Scientist: A tyrosine on one of the target's helices sits amid the binder's side chains. The target is a DUF6888 domain-containing protein from Oscillatoriophycideae: MPTDAQLRCLYRIAYQLTYLMFQPIQLICIDGRTQNLFILAGQEEEIEFEIAPGWGGAVMSQIDYTAIMSDQELRRYFLNHREDQAAFVAYLARRRERKRPVITTVNDPDFDAKILTAIRQQL

The starting minibinder is: MEKSIEEVFAEVHKTASEKYLKEGMTKEELLVDILNSIFKNYPKEPSPEELDEMEDKFVSMFKAIEKLR

Colleague: That is the target's Tyr11, which meets the binder's second and third helices. The second also reaches a target strand at Ile28 to Ile30. All structures and binding effects here are computed, not measured.

Scientist: With the starting design as the baseline, is a binder with L31A and M54H weaker or stronger?

Colleague: Weaker, by prediction. The binder's Leu31 rests against the target's Leu10 and Ile28, whereas alanine only grazes Pro2 and Leu7. His54 keeps methionine's contact with the target's Tyr11. Lost hydrophobic filling is a plausible cause, though either substitution could contribute.

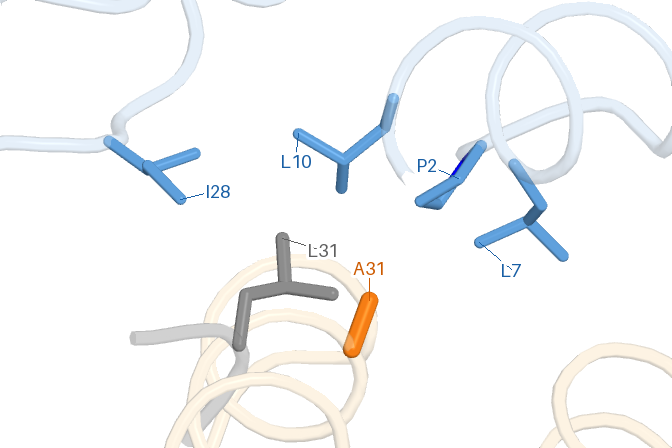
L31A near the target's Leu10 and Ile28, with the old side chain gray, the new one orange and target residues blue. Dashes in these pictures mark polar contacts in a single prediction; the discussion ignores those that don't recur across predictions.

Scientist: Do M54V and E55D raise, lower or preserve binding?

Colleague: They are predicted to lower it. Val54 still touches the target's Tyr11, but Asp55 loses glutamate's salt bridge to the target's Arg8 and its contact with Arg12. The shorter acid probably lacks the reach.

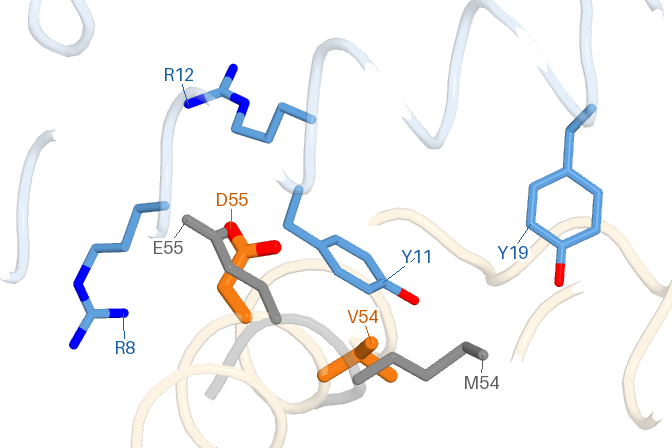
E55D and M54V with the target's Arg8, Tyr11 and Arg12.

Scientist: Does the M54G, F58S, F62M variant bind more tightly than the baseline?

Colleague: No, far less tightly in the prediction, with no reliable placement on the target. The original residues, all in the binder's third helix, together cover the target's Met1, Pro2, Leu7 and Tyr11. Removing both rings probably strips that cover, and glycine may destabilize the helix.

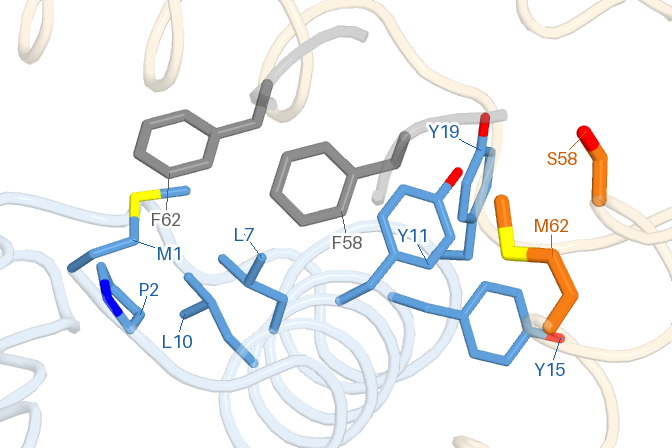
F62M and F58S, laid onto the earlier design's pose, near the target's Met1, Leu7 and Tyr11.

Scientist: How do F39M, K44I and F58L compare with the baseline?

Colleague: They probably underperform it badly, and the binder's position is again uncertain. Its Phe39 normally spans the target's Tyr11, Ala14, Tyr15, Thr18 and Tyr19, and Phe58 covers Leu7 and Tyr11, while Lys44 is peripheral. The replacements are hydrophobic, so ring size and shape may matter.

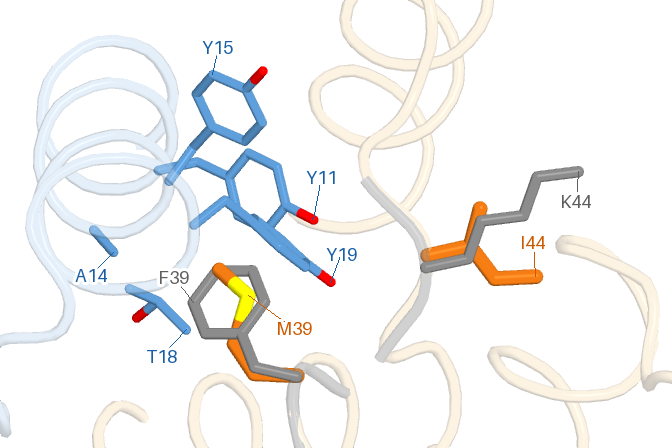
F39M and K44I by the target's Tyr11, Tyr15 and Tyr19.

Scientist: Could E28R with M54P weaken the interaction?

Colleague: Yes, it likely does. The binder's Glu28 lies along the target strand and hydrogen bonds to the backbone of Ile30; arginine touches only Cys29. Pro54 still meets the target's Tyr11, but proline tends to distort helices. The binder's Tyr42 also loses its backbone hydrogen bond to the target's Tyr19.

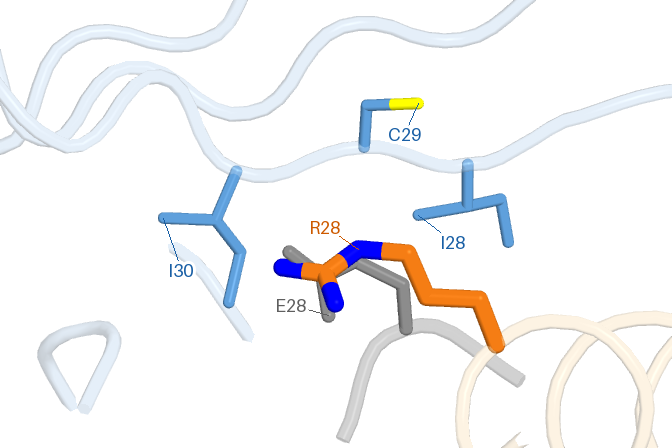
E28R beside the target's Ile28, Cys29 and Ile30.

Scientist: Weaker or stronger with E45M and D56E?

Colleague: Neither, the prediction says. In the binder's loop, Met45 settles against the target's Leu20, which glutamate only brushes. Glu56 gives up aspartate's salt bridge to the target's Arg8. Either both effects are small or they cancel.

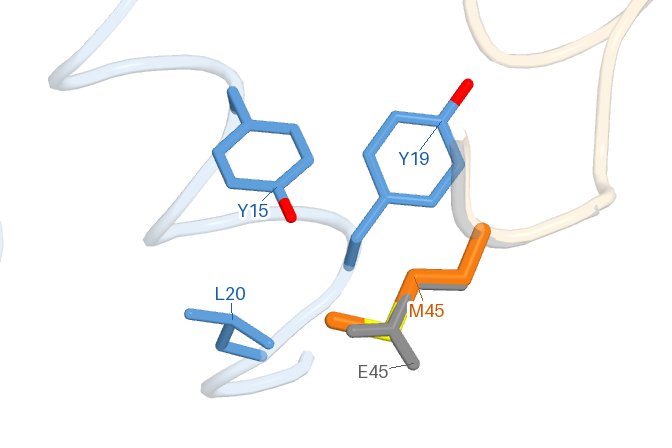
E45M near the target's Tyr15, Tyr19 and Leu20.

Scientist: What do F9M, L51E and E66D do to binding?

Colleague: They should preserve it. The binder's Met9 loses phenylalanine's faint contact with the target's Tyr11. Glu51 keeps leucine's contact with the target's Tyr15 but leaves Tyr11, and Asp66 still touches Met1. Position 51 apparently tolerates a polar side chain.

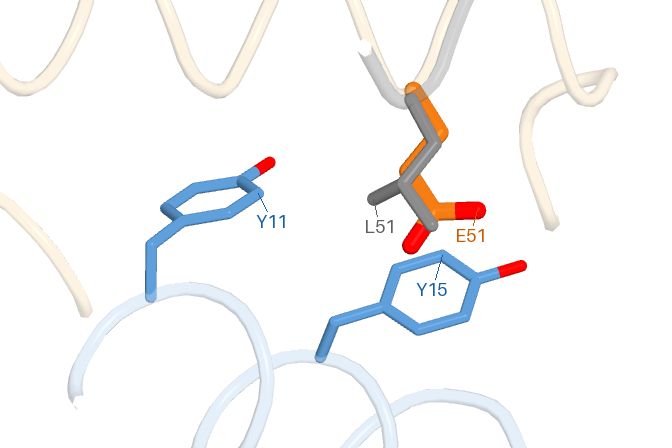
L51E with the target's Tyr11 and Tyr15.

Scientist: Is binding tighter with L35H, I38E and K63R?

Colleague: No, it is modelled as much looser, and the binder shifts. Its Leu35 contacts the target's Leu10, Tyr11 and Ala14; histidine retains only Ala14. Glu38 hydrogen bonds to the target's Tyr11, which isoleucine hardly reaches. Arg63 keeps the salt bridge to the target's Asp4 and trades Met1 for a hydrogen bond to Pro2's backbone. Those bonds seemingly cannot offset putting polar groups beside a hydrophobic patch.

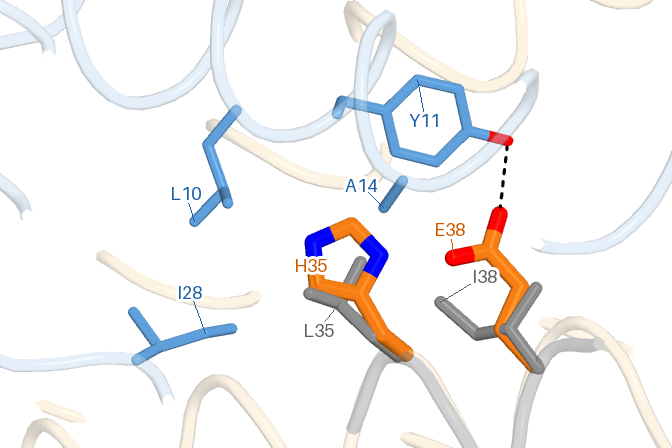
L35H and I38E by the target's Leu10, Tyr11 and Ala14.

Scientist: How would you evaluate E45I with E55R?

Colleague: The pair is expected to underperform the baseline. The binder's position 45 stays marginal. Arg55 keeps glutamate's neighbours, but replaces a salt bridge with positive charge near the target's Arg8 and Arg12. Repulsion is the likely explanation.

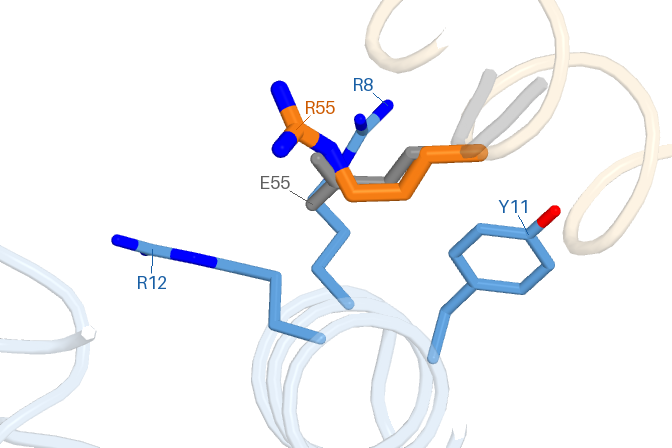
E55R with the target's Arg8, Tyr11 and Arg12.

Scientist: Could V32E, K44R and E45K weaken the interaction?

Colleague: Unlikely; they should strengthen it, and this trial becomes the baseline. The binder's Val32 touches only the target's Ile28. Glutamate adds contact with Leu27, a hydrogen bond to Ile28's backbone and a salt bridge to Arg82. The binder's Lys45 now lies against the target's Tyr19 and Leu20, while Arg44 remains peripheral. Glu32 looks like the main contributor, since an acid suits both an exposed backbone amide and an arginine, but it is not tested alone.

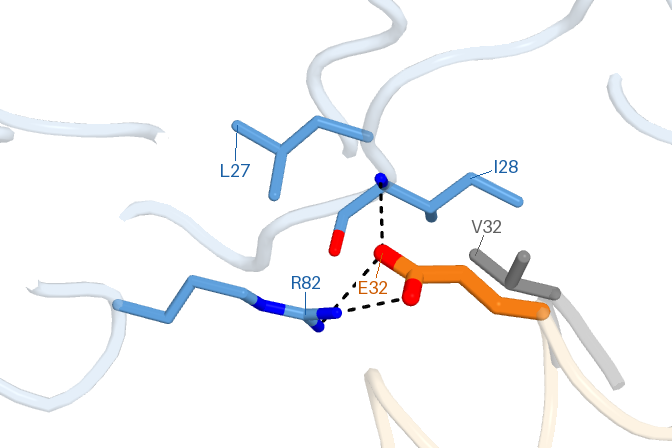
V32E with the target's Leu27, Ile28 and Arg82.

Scientist: Weaker or stronger after adding K27E and L51N?

Colleague: Stronger, by prediction, so both carry forward into the baseline. The binder's Asn51 keeps leucine's contacts with the target's Tyr11 and Tyr15 and adds a hydrogen bond to Tyr11, an amide being a good partner for a tyrosine hydroxyl. Glu27, like lysine, only skims the target around Met1. The binder's Glu55 gains a salt bridge to the target's Arg12, though Leu35 and Met54 lose Tyr11. The substitutions share the credit.

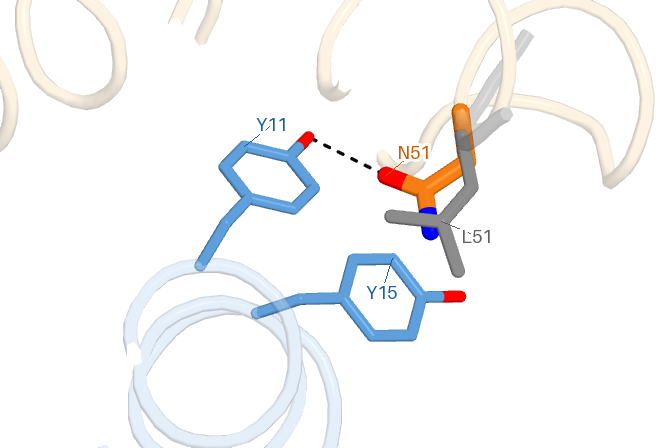
L51N with the target's Tyr11 and Tyr15.

Scientist: Do E29D and R44D raise, lower or preserve binding?

Colleague: They are expected to preserve it, so the baseline stands. The binder's Asp29 loses a fleeting contact with the target's Arg82, and Asp44 grazes Tyr19 as arginine does. Even a charge reversal seems tolerable at this fringe.

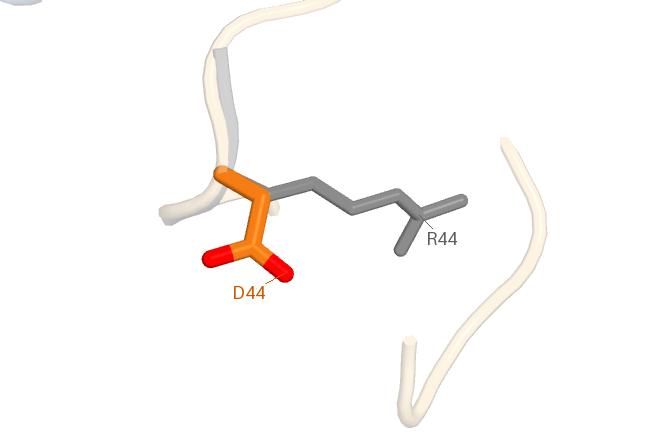
R44D, with no target residue close enough to be drawn.

Scientist: Does the N36K, F39W variant bind more tightly?

Colleague: No, less tightly in the model. The binder's position 36 only brushes the target's Ile25 either way. Trp39 keeps the target's Ala14, Thr18 and Tyr19 but loses Tyr11, suggesting that the larger ring fits less well than phenylalanine.

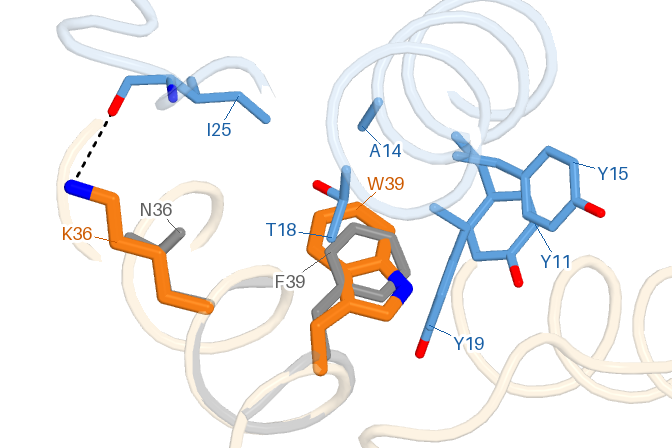
F39W and N36K near the target's Tyr11, Thr18, Tyr19 and Ile25.

Scientist: How do R44K, N51L and E66K fare against the baseline?

Colleague: They probably fall far short. The binder's Leu51 still touches both target Tyr11 and Tyr15 but cannot make asparagine's hydrogen bond, while Leu35 and Met54 regain Tyr11. Lys44 stays peripheral and Lys66 still meets the target's Met1. The lost bond and the charge reversal at 66 may both matter, though the contacts hardly explain so large a drop.

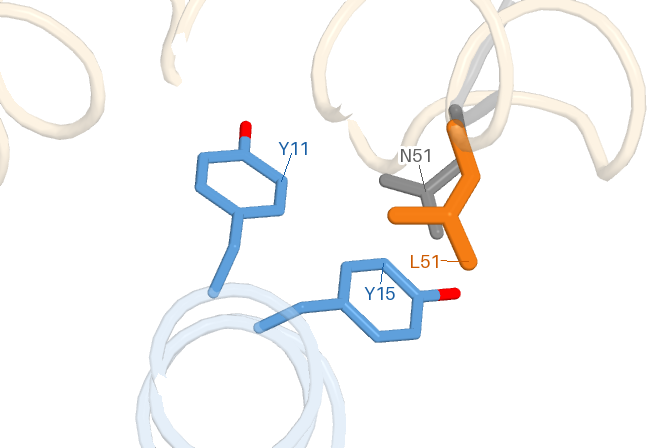
N51L with the target's Tyr11 and Tyr15.

Scientist: Could L31F, P43E and E66R weaken the interaction?

Colleague: Yes, they likely weaken it greatly. The binder's Phe31 keeps the target's Ile28 and reaches Pro2, Leu7, Ile30 and Leu37, but loses Leu10. Position 43 stays marginal. Arg66 still touches the target's Met1, although the binder's Lys63 no longer does. The ring may crowd its pocket, or positive charge at 66 may again be unwelcome.

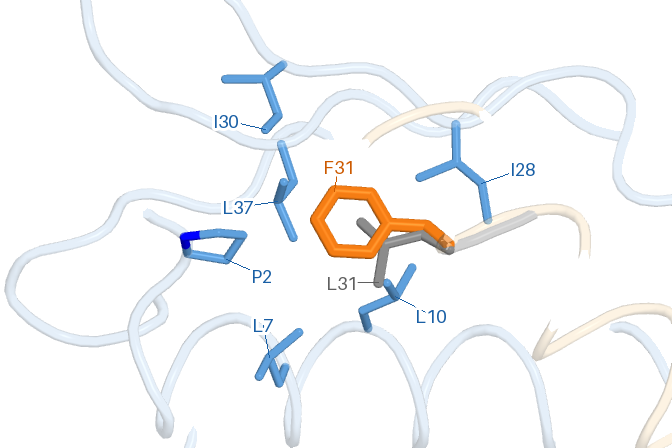
L31F among the target's Leu7, Leu10, Ile28 and Leu37.

Scientist: Weaker or stronger with E27Y, L35R and F39T?

Colleague: Much weaker, as computed. The binder's Tyr27 makes firmer contact with the target's Met1, Pro2 and Ile30. But Arg35 abandons the target's Leu10 for Ile25 and a hydrogen bond to Thr18, and Thr39 retains only a trace of phenylalanine's contacts. Gains at the edge apparently cannot replace the hydrophobic centre.

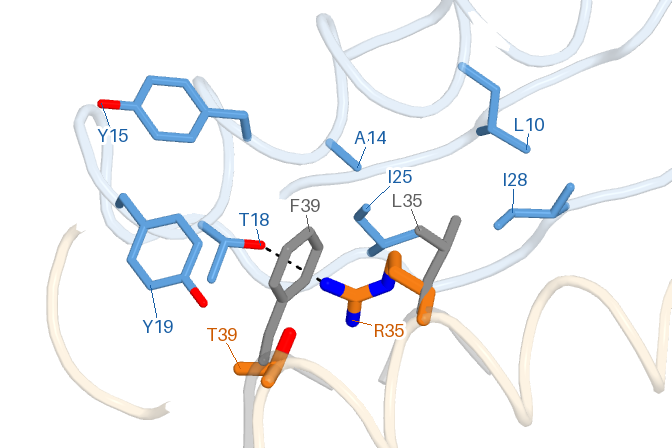
L35R and F39T by the target's Leu10, Ala14, Thr18 and Tyr19.

Scientist: Which way do E32Q, P43W and V59W move binding?

Colleague: They are predicted to lower it sharply. The binder's neutral Gln32 loses the salt bridge to the target's Arg82, and its backbone partner switches from Ile28 to Gln26. Trp43 scarcely touches the target. Trp59 keeps valine's contacts with the target's Leu7 and Arg8 and adds a hydrogen bond to Asp4, but may be too bulky. The lost charge and added bulk cannot be separated.

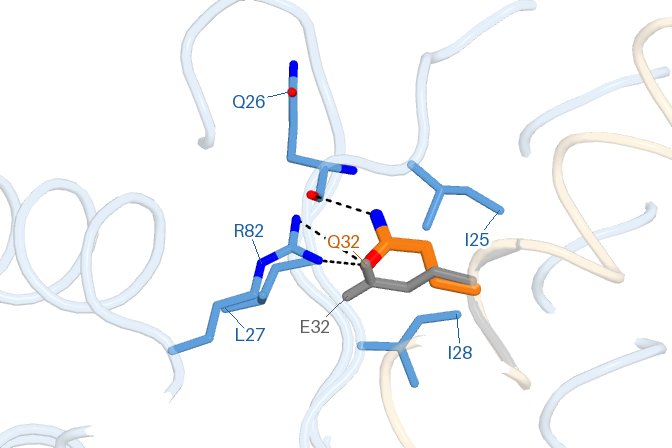
E32Q near the target's Gln26, Ile28 and Arg82.

Scientist: Which design is best overall?

Colleague: The one carrying K27E, V32E, K44R, E45K and L51N, predicted to bind far better than the start, with a confidently modelled interface: MEKSIEEVFAEVHKTASEKYLKEGMTEEELLEDILNSIFKNYPRKPSPEENDEMEDKFVSMFKAIEKLR

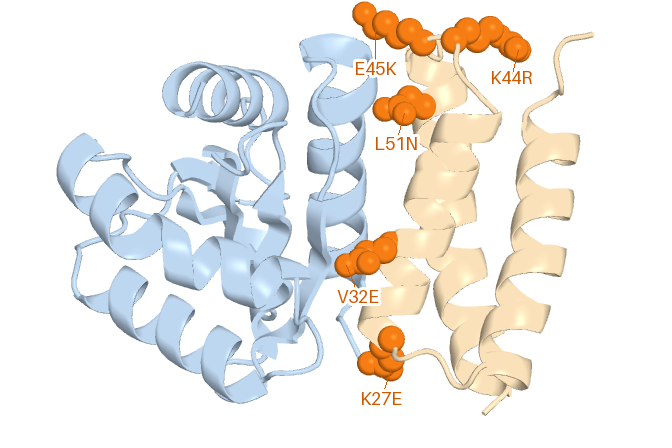
The final complex, target pale blue and binder pale orange, with side chains that differ from the start as orange spheres.

Scientist: So what does this target want from a binder?

Colleague: The predictions favor a well-fitted hydrophobic centre: binder Leu31 and Leu35 against the target's Leu10, Phe39 between Tyr11 and Tyr19, and Phe58 and Phe62 over Leu7. Around it they favor polar partners: binder Glu28 and Glu32 for the target strand's backbone, with Glu32 also reaching Arg82, Glu55 for Arg8 and Arg12, and Asn51 for Tyr11. Binder positions 29, 44 and 45 seem more forgiving.

Most substitutions come in groups, so individual preferences are inferences. With that caution, the predictions argue against shrinking, enlarging or charging the binder's central side chains, putting glycine or proline in its third helix, shortening Glu55, neutralizing Glu32, or placing positive charge at 28, 55 or 66.